# Shaping a minibinder against LigA

A helical histidine, with methionine and leucine side chains nearby, marked the site examined on LigA, a protein from Nocardioidaceae. The site also took in the N-terminal end of the target chain shown, which may be a single domain.

Target sequence: MATYAELLDVYLREPSPESLRALREAILEAPNFRPDLEITELVAPMMSVGDYAGAVSAVHALMPGAIFSPSAHAALADAQRGLGNVEQAQRESILAQAALDSIISTGEGTESEPWSVLRTSDAYDVVLASGKTPRSQVAVGKLDRIVCTDSTVWFFDISNDFART

Starting minibinder, 66 residues: DEEFLLDLIFYFNLNPNDPEELKKMVKRAKKVAKKLGISEKEFMKKLEDPEKRKEMKELIKEYENE

The predicted pose of the binder on its target:
């Protein structure tokens, strides 16, 4: 049985719906997976006082459940830069972007072809990375609809039904 | 084993471009697994739990002076 790190490596080397699904199924089964995870809020107190090592430790304690969270790797990149670990920060930034790219690969953000995410914070990560500001979030059937301040409307599937169908 | 190395890189935040560091860590991790009487698969399973991971990291520190 492949480990979380091996499943991540397989996806990164050969991205496909199949390798992404295998990685995500494993993450959903992780004992420390949290559907309500809020990385930015978790690390903000440490980052605000320059406790970058504390921030790194806090995010690492969420692994492997957060192994493919864009927020987790973005936070690690910021904290590692604060520690002067530029090369390590670069590797985390690449992982954060790969996590975002994986979400975009699952659809078009429309109601008929929503983006599939593991947790609500991943959806917000996509919105913010696109340079947009969310204004509202409403459940529409199994989907979450996010409306942005520029009137953009995007749909996300957080049901994790891909493992059940 | 590539799987064992990938887990070490991930959980110990190793530099994948530093082969000397990787070799040292693989050697130390294998010694810890042998001392505990567990397989490499069982060792990797322990790394998946943050508290057990902390224990494995402390045991590995005992071999840093060798």
């Amino acid at each position: 049985m492949a480990t979380y790190a091996e499943l991540l490596d397989v996806y990164l080397r050969e991205p496909s719906p199949e390798s992404l699904r295998a990685l995500r199924e494993a993450i959903l089964e992780a004992p420390n997976f949290r559907p309500d995870l809020e990385i930015t809020e978790l690390v903000a107190p440490m980052m605000s006082v320059g406790d970058y090592a504390g921030a790194v430790s806090a995010v690492h304690a969420l692994m492997p459940g957060a192994i493919f969270s864009p927020s987790a790797h973005a936070a690690l990149a910021d904290a590692q830069r604060g520690l002067g670990n530029v090369e390590q920060a670069q590797r985390e930034s690449i992982l954060a972007q790969a996590a975002l790219d994986s979400i975009i690969s699952t659809g078009e953000g429309t109601e008929s072809e929503p983006w599939s995410v593991l947790r609500t914070s991943d959806a917000y990560d996509v919105v913010l990375a696109s340079g947009k500001t969310p204004r509202s979030q409403v459940a529409v059937g199994k989907l979450d609809r996010i409306v942005c301040t520029d009137s953009t409307v995007w749909f996300f599937d957080i049901s994790n039904d891909f493992a059940r169908t | 084993d590539e799987e064992f190395l990938l887990d070490l890189i991930f959980y110990f935040n190793l530099n994948p471009n530093d082969p000397e560091e990787l070799k040292k860590m693989v050697k130390r991790a294998k010694k810890v697994a042998k001392k505990l009487g567990i397989s490499e698969k069982e060792f990797m399973k322990k790394l998946e739990d943050p508290e057990k991971r902390k224990e494995m990291k402390e045991l590995i520190k005992e071999y840093e002076n060798e």

Nothing was measured experimentally: all structures and effects on binding were computational predictions.

In the starting model, binder N13 and R53 hydrogen-bonded to that histidine, H60, while binder F10 lay against target A5, M63 and I67. A script chose the edits, and each mutant was built on, and compared with, the best design so far.

## 1. E3A, D7T and Y11F

The mutant combining E3A, D7T and Y11F in helix 1 was superior by the score. Binder E3 had sat close to the like charge of target E6, whereas A3 packed against target A5 and E6 with no such conflict. D7T gave up a hydrogen bond to target T3. Binder Y11 had only grazed the target, but F11 lay against its H60 and M63.

The binder shifted, and its F10 left target A5 and I67 for H60 and L76, adding a backbone hydrogen bond to H60. Less repulsion and better nonpolar packing may both have helped, although no edit was isolated. All three were carried forward.

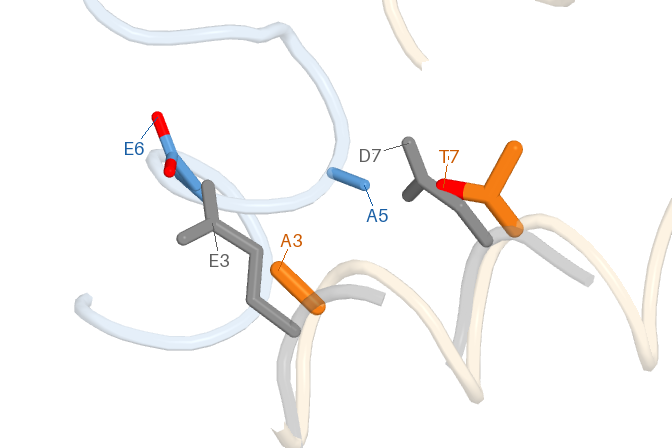
E3A and D7T near target A5 and E6, with the old binder laid onto the new pose, old side chains gray, new ones orange and target residues blue. These views use one predicted model apiece and draw its polar contacts as dashes; the text goes by what most predictions agree on, which may be fewer bonds.

## 2. L6V, T7F and F10Y

Together, L6V, T7F and F10Y were far inferior by the score. The shorter V6 lost leucine's contact with target D9, and F7 rested on target A5. Y10 kept the backbone hydrogen bond to target H60, but its ring packed against H73 in place of H60. Lost reach at position 6 or an awkward hydroxyl at position 10 could have been costly.

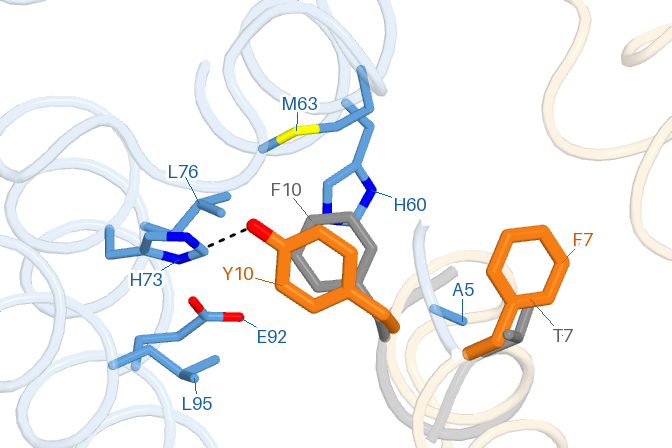
F10Y and T7F among target A5, H60, M63, H73, L76 and E92.

## 3. F10Y, K41L and R53Y

F10Y, K41L and R53Y gave a greatly inferior mutant, which could not be placed reliably on the target. Previously, binder K41 in helix 3 had formed a salt bridge with target E6 and a hydrogen bond to the M1 backbone. Binder R53 in helix 4 had bonded to the backbone of target H60 and M63. Disturbing these alongside the F10 patch may have removed too much support at once.

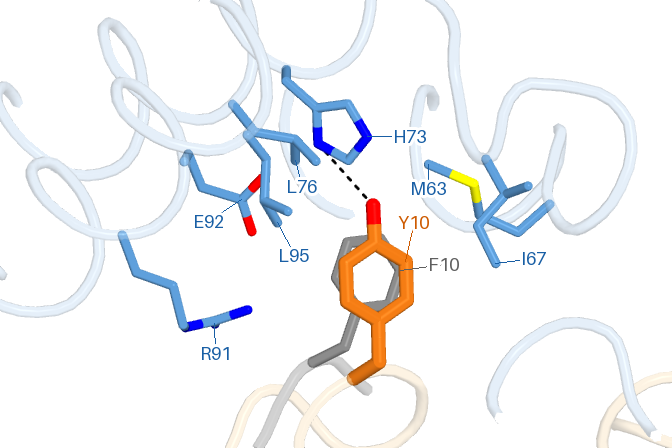
F10Y with target M63, I67, H73, L76 and E92.

## 4. N13I

The single loop edit N13I was far inferior by the score. Binder N13 had hydrogen-bonded to target Q80 and made a backbone hydrogen bond with Q88; isoleucine merely brushed target H60. The pose moved, and binder F10 lost its hold on H60. A branched hydrocarbon cannot replace an amide's hydrogen bonds, which probably helped to position the neighboring helix.

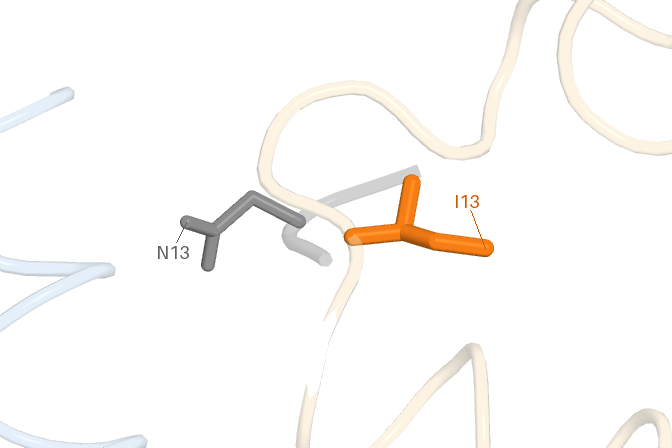
N13I, with the old binder laid onto the new pose and no target residue near enough to draw.

## 5. I9D, F10V and N17R

By the score, the mutant carrying I9D, F10V and N17R was much inferior. Binder D9 replaced packing against target R91 with a salt bridge and bonded to Q88, but approached the negative E92. V10 touched target M63 and I67, giving up the ring's packing against H60, L76 and E92. In the loop, R17 exchanged contact with target E87 for a hydrogen bond to N85. The new polar contacts apparently could not offset the lost packing and added repulsion.

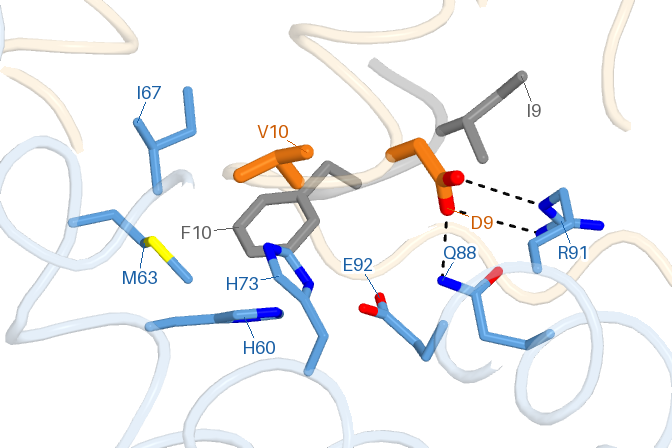
F10V and I9D with target H60, M63, I67, Q88, R91 and E92.

## 6. F10Y, M44G and E48S

Combining F10Y, M44G and E48S produced a far inferior design with no dependable pose. In helix 3, binder M44 had covered target T3 and E6, while E48 had hydrogen-bonded to the backbone of target Y4 and A5. Glycine offers no side chain and tends to weaken helices, and serine has little reach, so this helix may have lost its footing.

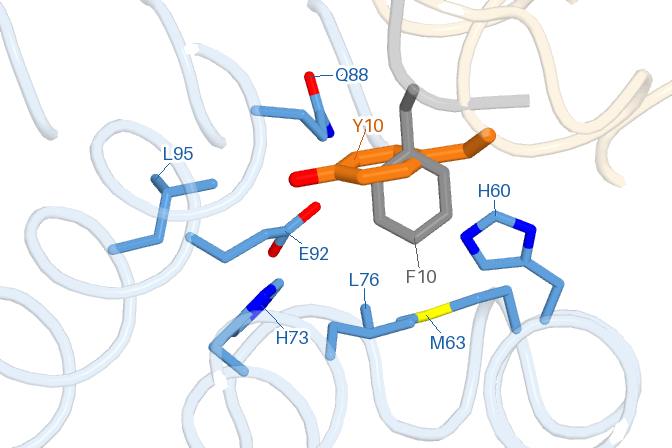
F10Y beside target H60, M63, H73, L76 and E92.

## 7. L14F

L14F alone proved far inferior by the score. This binder loop residue had only skimmed target Q88, and phenylalanine found no lasting partner. Meanwhile, binder F10 moved from target H60, M63 and L76 toward L8 and I67. The larger ring seemingly acted indirectly, showing that a residue with little contact of its own could still influence the modelled interface.

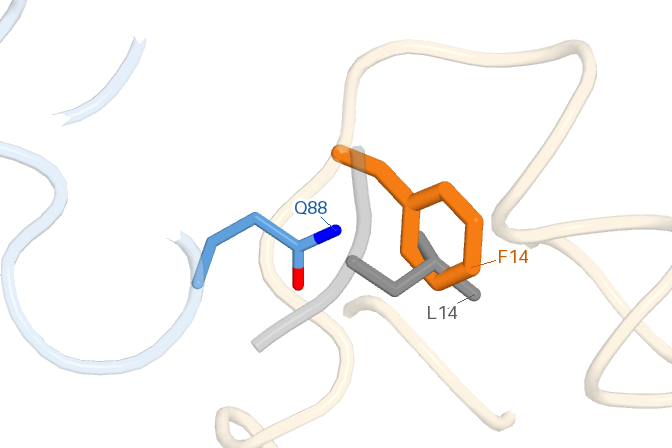
L14F near target Q88.

## 8. L6I

With L6I, the score was essentially unchanged. Isoleucine lay against target D9 just as leucine had, consistent with their equal size and similar hydrophobicity. The edit was not kept.

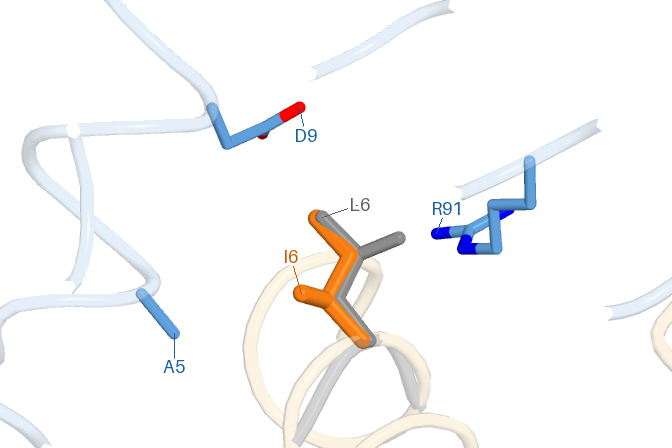
L6I with target A5, D9 and R91.

## 9. F10Y, K41S and K45E

The edits F10Y, K41S and K45E left the design greatly inferior. Binder Y10 retained phenylalanine's contacts and added a hydrogen bond to target E92. In helix 3, however, both lysines had bonded to the target M1 backbone and packed against T3. S41 offered only a hydrogen bond to target E6 in place of the salt bridge, and E45 scarcely reached M1 or T3. Losing long, positive side chains beside an acidic residue plausibly outweighed any gain.

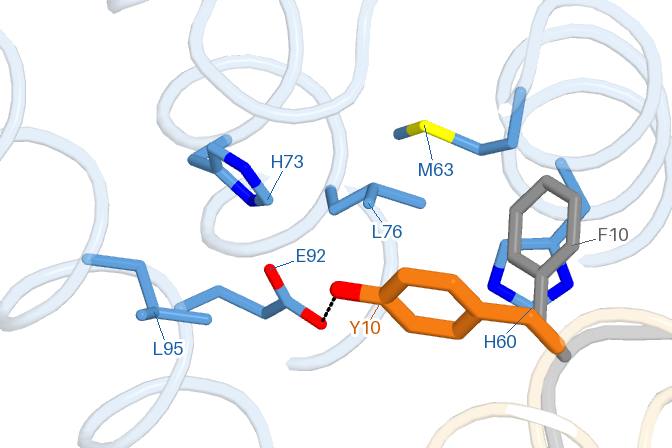
F10Y near target H60, M63, L76 and E92, with the old binder laid onto the new pose.

## 10. F10Y, N13D and K41S

F10Y with N13D and K41S was far inferior by the score. Binder Y10 again bonded to target E92, and S41 bonded to target M1 and E6 without a salt bridge. D13 turned from target Q80 and Q88 to S57 and H60, while binder N15 and P16 lost contact with target E87, suggesting a displaced loop. Every mutant containing F10Y fared badly, but each had other edits, so tyrosine's own effect remained unresolved.

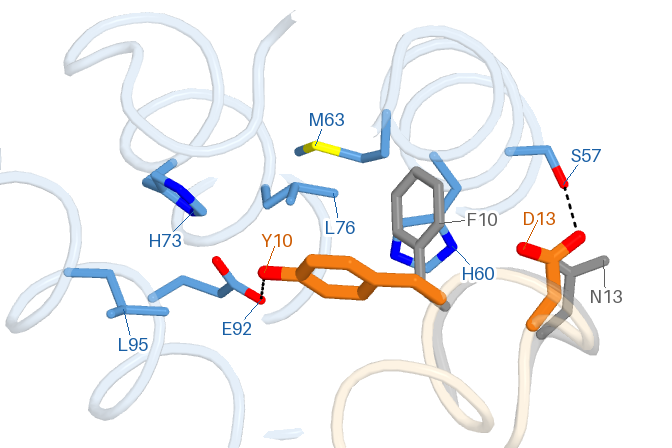
F10Y and N13D near target S57, H60, M63 and E92, with the old binder laid onto the new pose.

## 11. E48S

On its own, E48S was far inferior, and no reliable pose emerged. Binder E48 had packed against target T3 and Y4 and bonded to the backbone of Y4 and A5. These residues began a target helix, where exposed backbone NH groups suit a carboxylate. Serine probably lacked both the length and the charge to cap that helix.

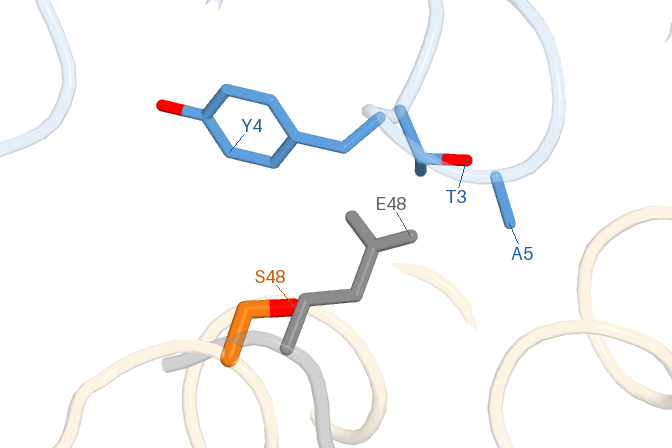
E48S beside target T3, Y4 and A5.

## 12. E48H

The E48H mutant was also much inferior by the score, with its placement uncertain. Histidine is larger than serine and can accept a hydrogen bond, but it lacks glutamate's negative charge and flexible shape. The two replacements suggested that the start of the target helix needed more than a polar neighbor.

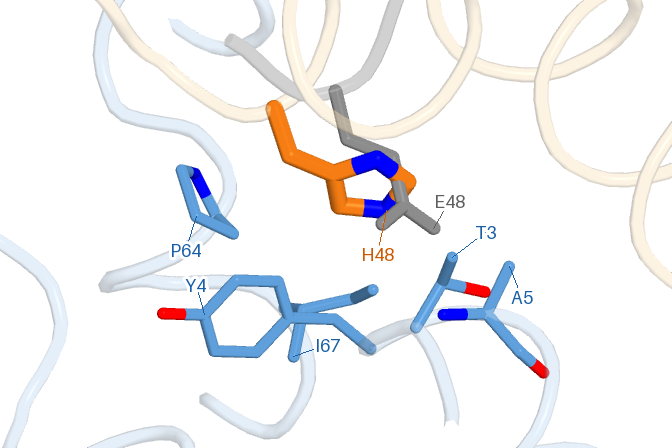
E48H with target T3, Y4, A5, P64 and I67.

## 13. N13R

N13R made the design far inferior. No trustworthy pose remained to show what replaced the bonds to target Q80 and Q88, though arginine may simply have been too long. Taken with isoleucine and, less directly, aspartate, it pointed to a preference for a small, neutral amide in this binder loop.

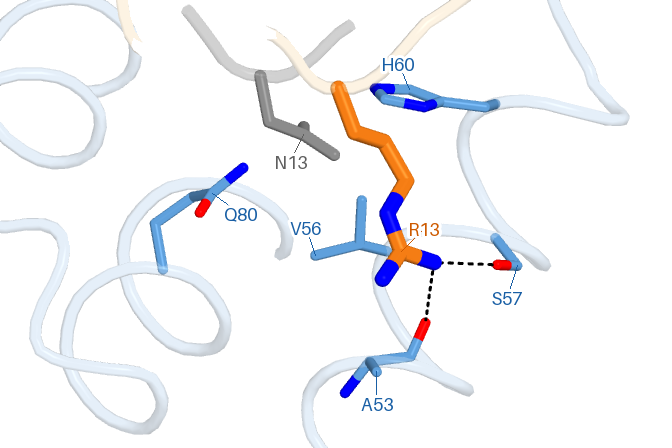
N13R among target A53, V56, S57, H60 and Q80.

## 14. R53Y

Tested alone, R53Y was greatly inferior by the score. Tyrosine packed against target H60 and A61 but lost arginine's hydrogen bonds to the backbone of H60 and M63. Binder M44 also lost contact with target E6. A guanidinium group can donate to several backbone carbonyls at once, and ring packing appeared to be a poor substitute.

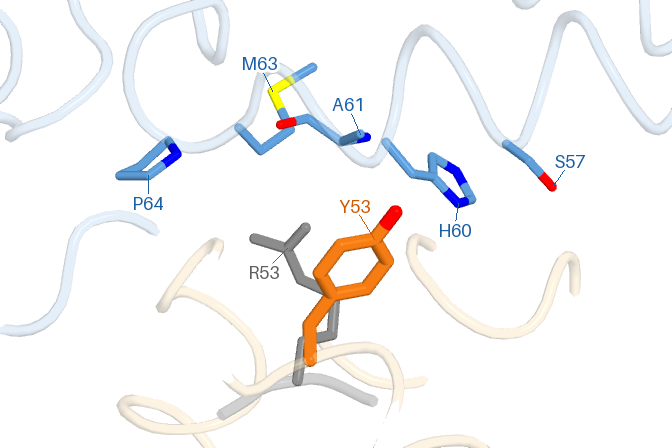
R53Y with target S57, H60, A61, M63 and P64.

## 15. M44L

M44L was inferior by the score, though less severely. Binder M44 had spanned target T3 and E6, whereas leucine reached only T3. Methionine's longer, unbranched chain probably followed this surface better.

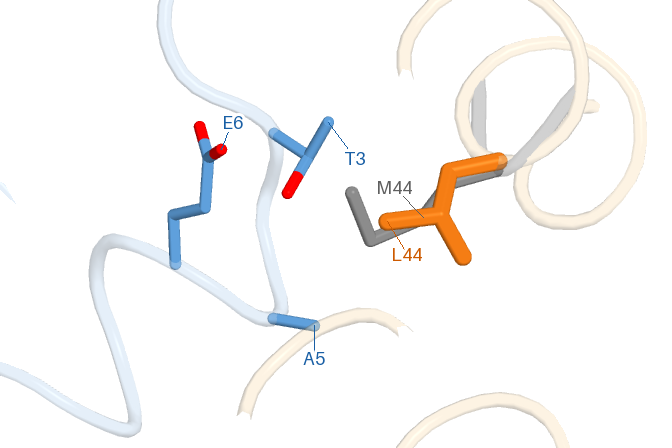
M44L near target T3, A5 and E6.

## 16. L6F

The L6F mutant was superior by the score. Binder L6 had rested against the charged target D9; phenylalanine instead reached the hydrophobic L8 and L95. Binder E2 also gained packing against target R13, and binder F10 against target H73. Since isoleucine had changed little and valine had lost contact, the benefit likely came from a ring large enough to reach the target's leucines. L6F was carried forward.

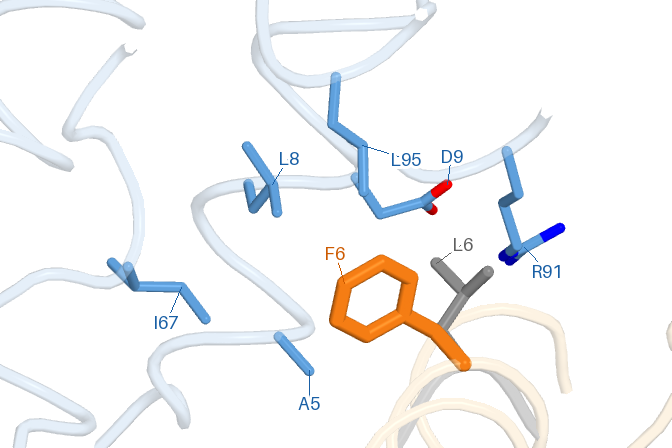
L6F among target A5, L8, D9, I67, R91 and L95.

## 17. L14F, N15R and K45E

Adding L14F, N15R and K45E gave a mutant far inferior to the best design so far. Binder F14 again found no steady partner, R15 traded packing against target E87 for a glancing contact with N85, and E45 lost the hydrogen bond to the target M1 backbone. Binder F6 slipped off target L95 toward D9 and L12. L14F had been damaging alone and may have contributed here, but the three effects could not be separated.

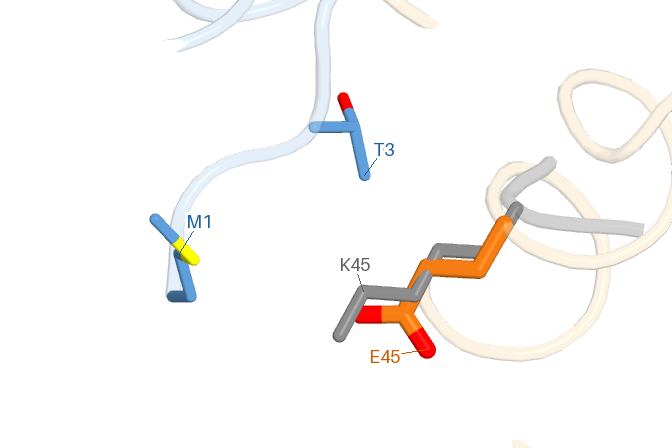
K45E beside target M1 and T3.

## What the target wanted from a binder

The best design overall was mutant 16, carrying E3A, L6F, D7T and Y11F. It was far superior to the start by the score, and its interface was predicted with confidence.

Final sequence: DEAFLFTLIFFFNLNPNDPEELKKMVKRAKKVAKKLGISEKEFMKKLEDPEKRKEMKELIKEYENE

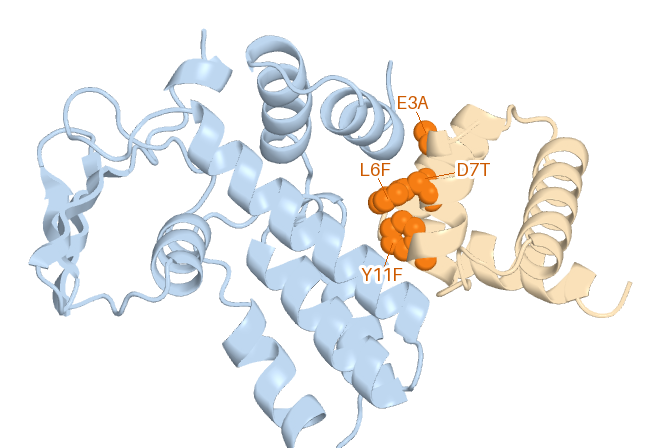
The whole final complex, with the target pale blue, the binder pale orange and side chains that differ from the start as orange spheres.

The predictions favored an aromatic face on binder helix 1: F6 against target L8 and L95, F10 among target H60, M63, H73, L76 and E92, and F11 against H60 and M63. Small, uncharged residues at binder positions 3 and 7 accompanied this arrangement, although they and F11 were supported only as a group.

Around that face, the predictions favored specific polar anchors. Binder N13 supplied a compact amide for target Q80, E48 a carboxylate for the backbone of target Y4 and A5, and R53 a long donor for the backbone of target H60 and M63. Near the target's N terminus, they preferred a flexible methionine at binder position 44 and, on evidence from combined edits, lysines at 41 and 45.

They disfavored replacing those anchors, branching position 44 or placing phenylalanine at position 14. Less certainly, they argued against tyrosine or valine at position 10 and against acidic side chains near target E6 or E92. New hydrogen bonds did not improve predicted binding in mutants that also gave up the core packing or the anchors.